# Side-chain swaps in a nanobody against TsaE

The target was the tRNA threonylcarbamoyladenosine biosynthesis protein TsaE from Gammaproteobacteria.

Target sequence: MKKYLPSTEATEQFGAALWTLLPEKGVIFLQGDLGMGKTTLVRGFLRASGFKGAVKSPTFTLVEEYTLGERKIFHFDLYRLNDPEELEWIGIRDYFEQNCLCFIEWAERGTGFLPQPELIISLTAEGLGRNIRFNTVSHD

Starting nanobody, numbered sequentially: QVQLQESGGGLVQAGGSLRLSCAASGNISGIDVVGWYRQAPGKEREFVAGIFGDFTTYADSVKGRFTISRDNAKNTVYLQMNSLKPEDTAVYYCAAYDDDSYSIYWGQGTQVTVSS

Backbone model:
Amino acid sequence: MKKYLPSTEATEQFGAALWTLLPEKGVIFLQGDLGMGKTTLVRGFLRASGFKGAVKSPTFTLVEEYTLGERKIFHFDLYRLNDPEELEWIGIRDYFEQNCLCFIEWAERGTGFLPQPELIISLTAEGLGRNIRFNTVSHD
Amino acid sequence: QVQLQESGGGLVQAGGSLRLSCAASGNISGIDVVGWYRQAPGKEREFVAGIFGDFTTYADSVKGRFTISRDNAKNTVYLQMNSLKPEDTAVYYCAAYDDDSYSIYWGQGTQVTVSS
């Protein structure tokens, strides 16, 4: 399934819709090159949840945590990950055991240390906008 | 503009089955991001099941008992509910993302009552 997002505002609005549409718990991989709107999508999602603070890419921090009552949203960016074993040092498995929704950018850098995602969301350039695709992890 | 209409609710005994339908109408060019939600009296609305293109997902409380499916020819999404329990009693809503408005539309809801 593929949808066109003509602007940054449309990407944020689609992210906001995901707050309503996604389950409260799970792992979601975000794919796309730098600047394709992965963090913009997460920003829209978090704005719809009622979060008021700044939403920054976790490129340098590895993970950003957002607490919304008893729910947690984790936003990972593995772009700067040099060794997948670093994920064990931060206790990554403990994140996935919580009642949380996890967005993971650059998940291929963590191969061998991440769970199978519930959903893969891919963003690619098209003209002045972006195409967003929803992909399943399992094939029949 | 998309309009959603739920149907198929009713009263059923525990262990029984119901199939809910969410029919989409209006200016539809593809509703492939759809979810089912429910709200019991005095509780917050909660996610039940979702279909996003070919991807399906379920809340833990219904996994293995409920199945979401789509009939593209009828612009309709179904929720097959088996092995119903009293705690499944709620108003069930469908919601869909509309490509033209970049917005979510909600149905009016259908009551499901499961008696012991």
């Amino acid at each position: 399934m593929k949808k066109y997002l003509p602007s940054t505002e449309a990407t944020e609005q689609f992210g906001a819709a995901l707050w309503t549409l996604l389950p409260e718990k799970g792992v979601i991989f975000l794919q796309g090159d730098l600047g394709m709107g992965k963090t913009t999508l997460v920003r829209g999602f978090l704005r719809a949840s009622g979060f008021k603070g700044a939403v920054k890419s976790p490129t340098f921090t590895l993970v950003e945590e957002y607490t919304l009552g008893e729910r947690k949203i984790f936003h990972f960016d593995l772009y700067r990950l040099n060794d997948p074993e670093e994920l064990e040092w931060i206790g990554i498995r403990d994140y996935f055991e919580q009642n949380c929704l996890c967005f993971i950018e650059w998940a291929e850098r963590g191969t061998g240390f991440l769970p199978q995602p519930e959903l893969i969301i891919s963003l690619t350039a098209e003209g002045l906008g972006r195409n967003i695709r929803f992909n399943t992890v399992s094939h029949d | 503009q998309v309009q959603l209409q739920e149907s198929g609710g009713g009263l059923v005994q525990a262990g029984g089955s119901l199939r809910l339908s969410c029919a989409a109408s209006g200016n539809i060019s593809g509703i492939d991001v759809v979810g089912w939600y429910r709200q019991a009296p005095g509780k917050e609305r909660e996610f039940v099941a979702g279909i996003f293109g070919d991807f399906t997902t379920y809340a833990d409380s219904v996994k293995g008992r409920f199945t979401i499916s789509r009939d593209n020819a009828k612009n309709t999404v179904y929720l097959q509910m088996n092995s119903l329990k009293p705690e499944d009693t709620a108003v069930y809503y469908c919601a869909a993302y509309d490509d033209d408005s970049y917005s979510i539309y909600w149905g009016q809801g259908t009551q499901v009552t499961v008696s012991s």

All structures and binding effects here were computed rather than measured, and they may be mistaken.

## F52L+D54G+Y97M

In the nanobody's CDR2, Phe52 lay against the target's Leu21, Leu22 and Phe134, and Asp54 grazed Thr136. In CDR3, Tyr97 touched the target's Lys3, Phe14 and Ala17. Together, the three substitutions were predicted to be neutral for affinity, and the starting design remained the running best.

Leu52 and Met97 kept most of the nonpolar contacts, perhaps because both are still sizeable and hydrophobic. The binder's Asp32 lost its salt bridge to Lys3, while its Tyr102 gained a hydrogen bond to the backbone of target Tyr4.

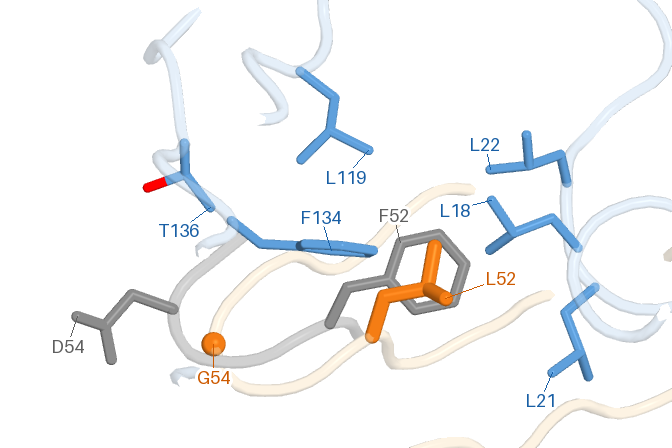
F52L and D54G near target Leu21, Leu22, Phe134 and Thr136, with old side chains gray, new ones orange and target residues blue. Only one of the repeated predictions is pictured each time, with dashes for its possible hydrogen bonds; the text follows the consensus of the predictions, so the two can differ.

## F55Y

Phe55, in CDR2, rested on the target's Glu118, Leu119 and Thr136. Adding a hydroxyl improved predicted affinity, and this mutant became the running best.

Tyr55 traded Glu118 for Asn135, and the binder's Phe52 now reached Leu119. Tyrosine may suit this partly polar patch by keeping the ring while offering a polar tip.

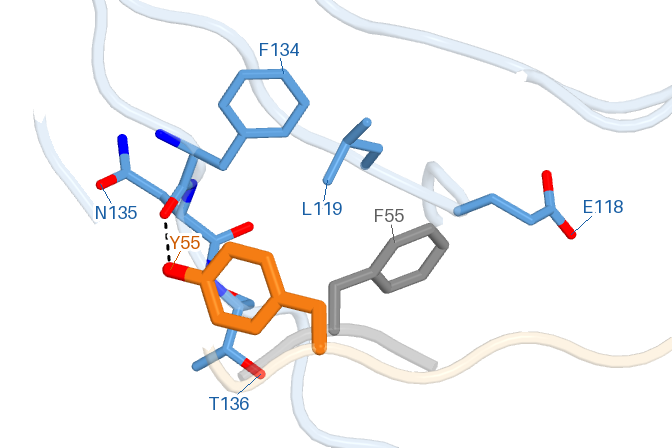
F55Y beside target Glu118, Leu119, Asn135 and Thr136.

## T57L

Thr57, also in CDR2, only brushed the target's Pro23. In the T57L mutant, the modelled interaction was greatly strengthened, and the swap was carried forward.

Leu57 settled against Pro23 and Glu118, and the binder's Val33 gained contact with Phe134. The longer, nonpolar side chain probably covered surface that threonine could not reach.

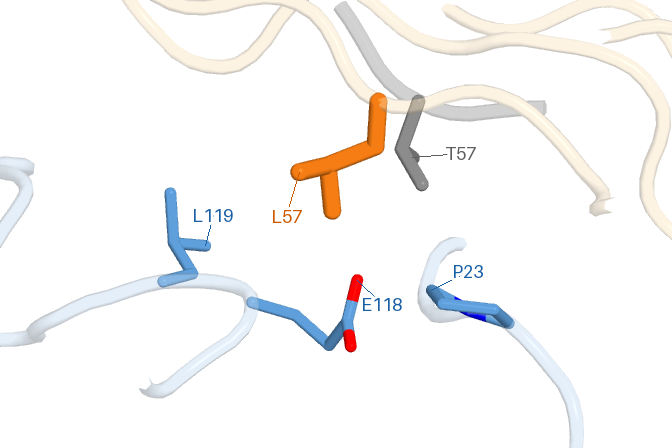
T57L with target Pro23, Glu118 and Leu119.

## D54S

The binder's Asp54 now made only glancing contact with the target's Met1. The D54S substitution reduced predicted affinity and was set aside.

Ser54 had no lasting contact with the target. So small a change in contacts does not explain the loss, especially as glycine had been tolerated here alongside other swaps.

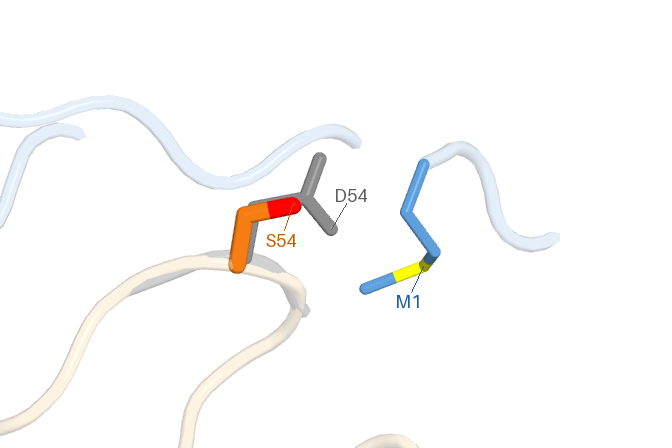
D54S near target Met1.

## Y97H

The binder's Tyr97 lay against target Lys3, Phe14 and Ala17. Histidine here sharply weakened predicted affinity, leaving the running best unchanged.

The mutant could not be placed reliably on the target. In this background, the smaller, more polar ring may have supplied too little hydrophobic contact.

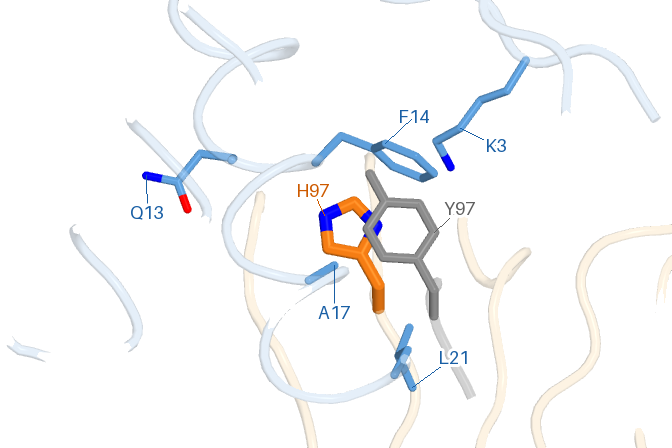
Y97H with target Lys3, Phe14 and Ala17.

## V33E+Y97L+I104Y

Val33, in CDR1, touched the target's Lys3 and Phe134. In CDR3, Tyr97 met Lys3, Phe14 and Ala17, and Ile104 met the helical residues Ala17, Thr20 and Leu21. In this mutant, the computed interaction was greatly weakened, and none of the swaps was kept.

Glu33 formed a salt bridge with Lys3 and Tyr104 a hydrogen bond with Thr20, but Leu97 lost Ala17 and Tyr104 lost Leu21. The polar gains may not have repaid the lost packing and the cost of placing a charge beside Phe134, though no single swap can be blamed.

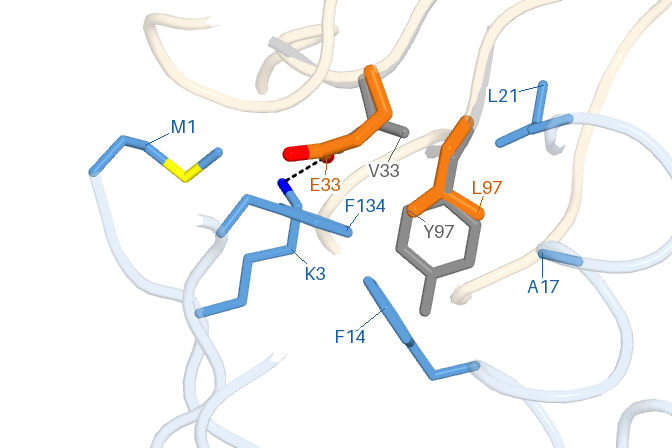
Y97L and V33E near target Lys3, Phe14, Ala17 and Phe134.

## D32T+L57P+Y97H

The binder's Asp32, in CDR1, touched target Met1 and formed a salt bridge with Lys3. Leu57 covered Pro23 and Glu118, and Tyr97 met Lys3, Phe14 and Ala17. These substitutions greatly reduced predicted affinity and were discarded.

Thr32 made no stable contact, Pro57 shifted to Leu21, and His97 lost Lys3. Proline may have distorted the binder's backbone, but Y97H had already been costly alone, so the other swaps' shares were unclear.

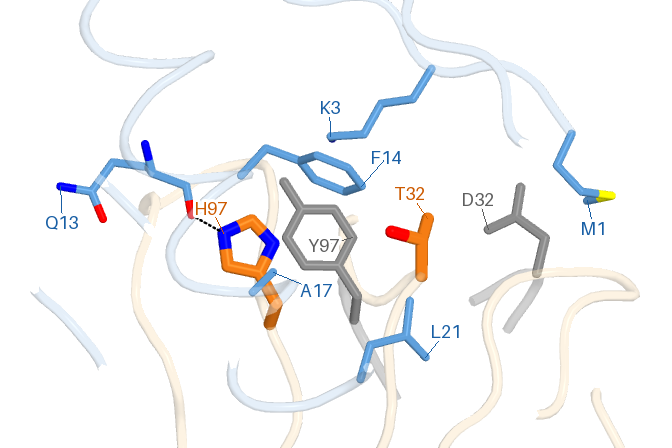
Y97H and D32T near target Met1, Lys3, Phe14 and Ala17.

## F52Y

The binder's Phe52 sat among target Leu21, Leu22, Leu119 and Phe134. Tyrosine left predicted affinity about as it was, and the swap was not adopted.

Tyr52 retained these contacts and added a hydrogen bond to the Leu21 backbone. That bond may only have offset the cost of stripping water from the hydroxyl.

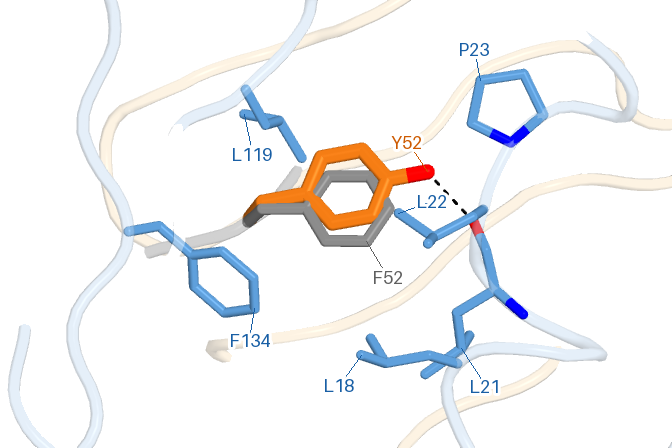
F52Y among target Leu21, Leu22, Leu119 and Phe134.

## F52A

Alanine next replaced the same Phe52, removing its ring from that hydrophobic cluster. The predicted interaction was severely weakened, and Phe52 stayed.

No dependable binding arrangement emerged. Since leucine and tyrosine had both been tolerated, the position probably needed nonpolar bulk more than one particular ring.

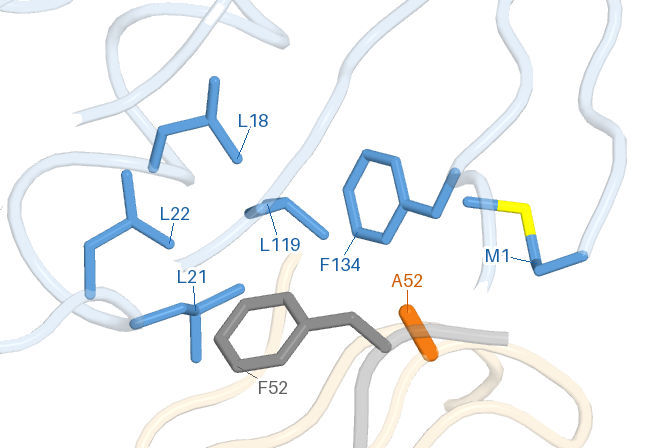
F52A with target Leu21, Leu22, Leu119 and Phe134.

## L57S

In the running best, Leu57 spanned the target's Pro23 and Glu118. The L57S substitution greatly reduced predicted affinity and was dropped.

Ser57 kept Pro23 but lost Glu118, and the binder's Phe47 lost a backbone hydrogen bond to target Glu24. Like threonine and proline, serine seemed to lack leucine's reach.

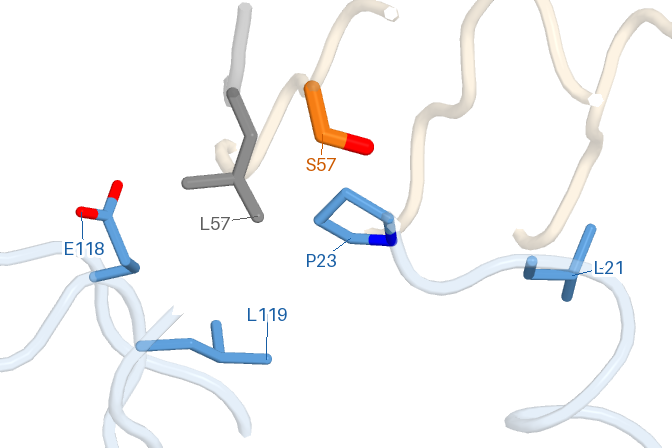
L57S beside target Pro23 and Glu118.

## D32G

The binder's Asp32 touched target Met1 and paired with the positive charge of Lys3. Removing its side chain left predicted affinity roughly unchanged, and the running best stood.

Gly32 merely skimmed Met1 and Phe134, while the binder's Val33 and Tyr97 gained contact with Leu21. The salt bridge apparently contributed little, or the new packing compensated for it.

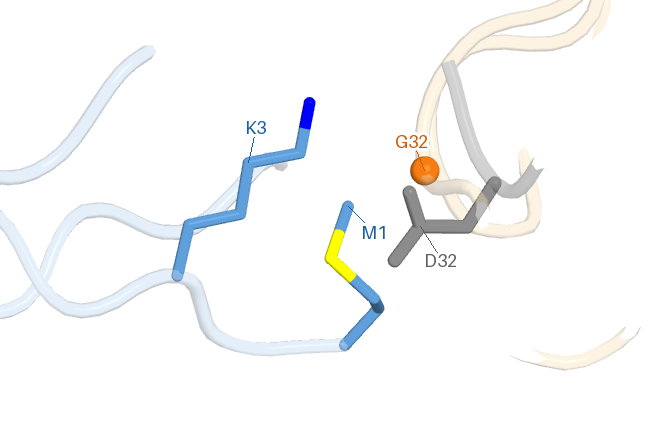
D32G near target Met1 and Lys3.

## Y55F+Y97H+Y102H

The binder's Tyr55 lay along target Phe134, Asn135 and Thr136, and Tyr97 met Lys3, Phe14 and Ala17. Tyr102, in CDR3, touched Pro6, Ala10 and Gln13. In this mutant, the modelled interaction was preserved, but the swaps were not carried forward.

Phe55 kept the same partners, His97 exchanged Lys3 for Leu21, and His102 only grazed Gln13. The effect of His97 thus appeared to depend on the accompanying swaps, for reasons the contacts did not reveal.

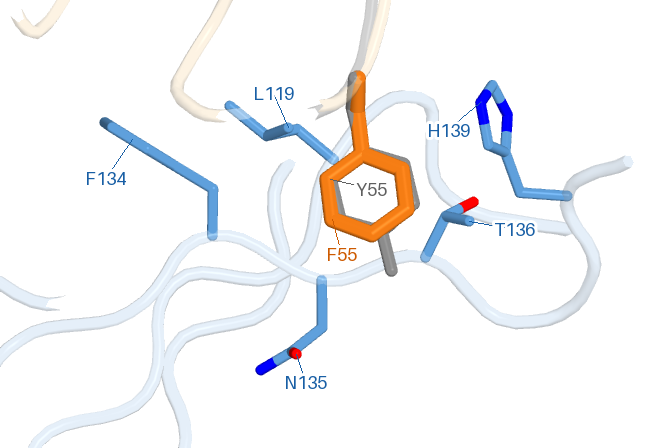
Y55F beside target Phe134, Asn135 and Thr136.

## G50I+Y97H+Y102H

Gly50, in CDR2, had no regular contact with the target. Tyr97 touched target Lys3, Phe14 and Ala17, and Tyr102 touched Pro6, Ala10 and Gln13. Together, the substitutions enhanced predicted affinity, making this mutant the running best.

Ile50 lightly touched Leu21 and Leu22, His97 held Phe14 and Ala17, and His102 hydrogen-bonded to Gln13. The binder's Val33 moved onto Phe14 and Leu21, while its Glu44 came near the like-charged target Glu24. Extra nonpolar contact and the hydrogen bond may have helped, but no swap could be credited alone.

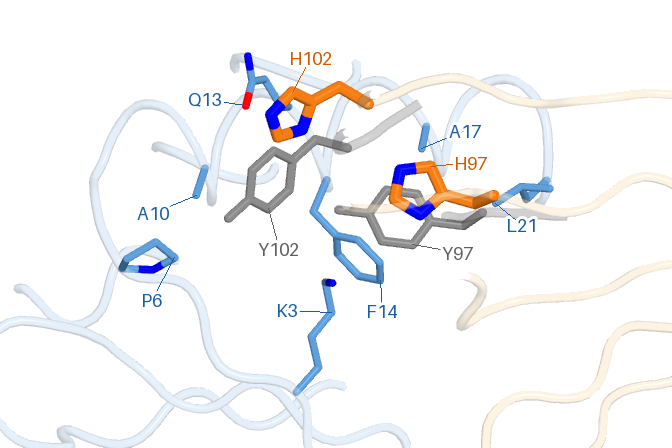
Y97H and Y102H with target Gln13, Phe14 and Ala17.

## V33W

The binder's Val33 now nestled against target Phe14 and Leu21. Tryptophan here sharply weakened predicted affinity and was not kept.

The model found no convincing placement for this mutant. The large indole probably overfilled a space suited to valine.

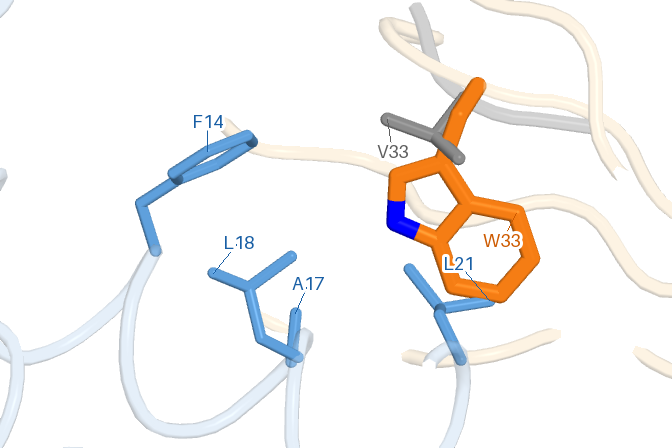
V33W laid onto the running best's pose, near target Phe14 and Leu21.

## H97N

The binder's His97 rested on target Phe14 and Ala17. In the H97N mutant, the computed interaction was greatly weakened, so histidine remained.

The position of the nanobody on the target became uncertain. Asparagine's small, polar amide presumably covered this nonpolar patch poorly.

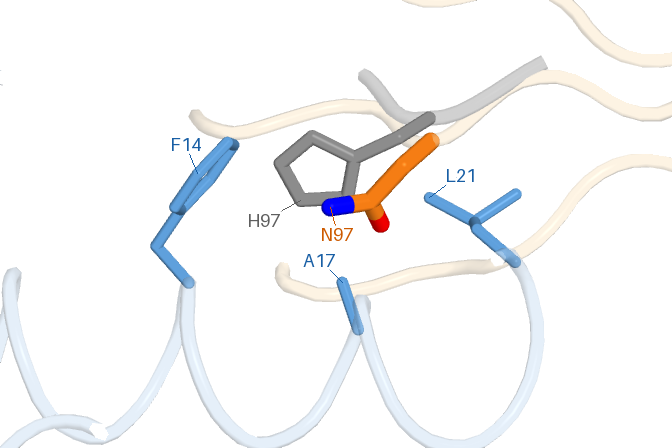
H97N laid onto the running best's pose, near target Phe14 and Ala17.

## The final design

The best design overall carried G50I+F55Y+T57L+Y97H+Y102H. It was predicted to bind far better than the start, with a confidently modelled interface.

Final sequence: QVQLQESGGGLVQAGGSLRLSCAASGNISGIDVVGWYRQAPGKEREFVAIIFGDYTLYADSVKGRFTISRDNAKNTVYLQMNSLKPEDTAVYYCAAHDDDSHSIYWGQGTQVTVSS

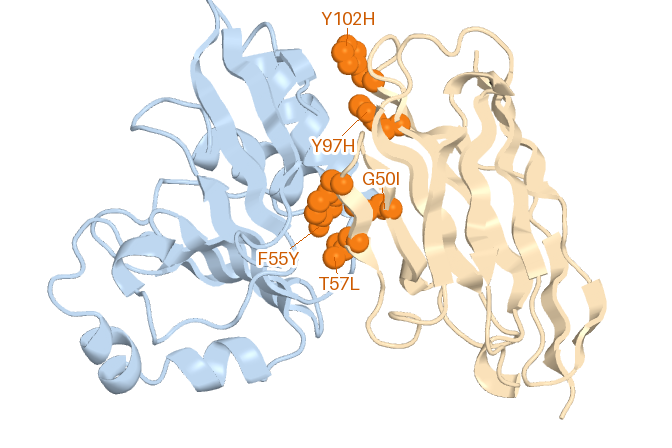
The whole final complex, with the target pale blue, the binder pale orange and side chains that differ from the start as orange spheres.

## What TsaE wants from a binder

The predictions favored nonpolar cover for the target's Phe14, Ala17, Leu21, Pro23 and Phe134. On the binder, that meant a compact valine at 33, a bulky hydrophobic residue at 52, and leucine at 57 reaching from Pro23 to Glu118. Ile104 and the framework residues Tyr37, Phe47 and Trp106 completed this surface, though none was tested alone.

Polar groups were favored at the margins. Tyr55 finally hydrogen-bonded to the backbone of target Glu118, and His102 to Gln13. The binder's Asp32 and Asp99 paired with target Lys3, although Asp32 appeared dispensable. Position 97 needed enough side chain to cover Phe14 and Ala17, with histidine tolerated only in mutants that also carried His102.

The predictions argued against alanine at 52, serine at 54, short side chains at 57, tryptophan at 33 and asparagine at 97. They also gave no support for trading hydrophobic packing for an extra salt bridge or hydrogen bond.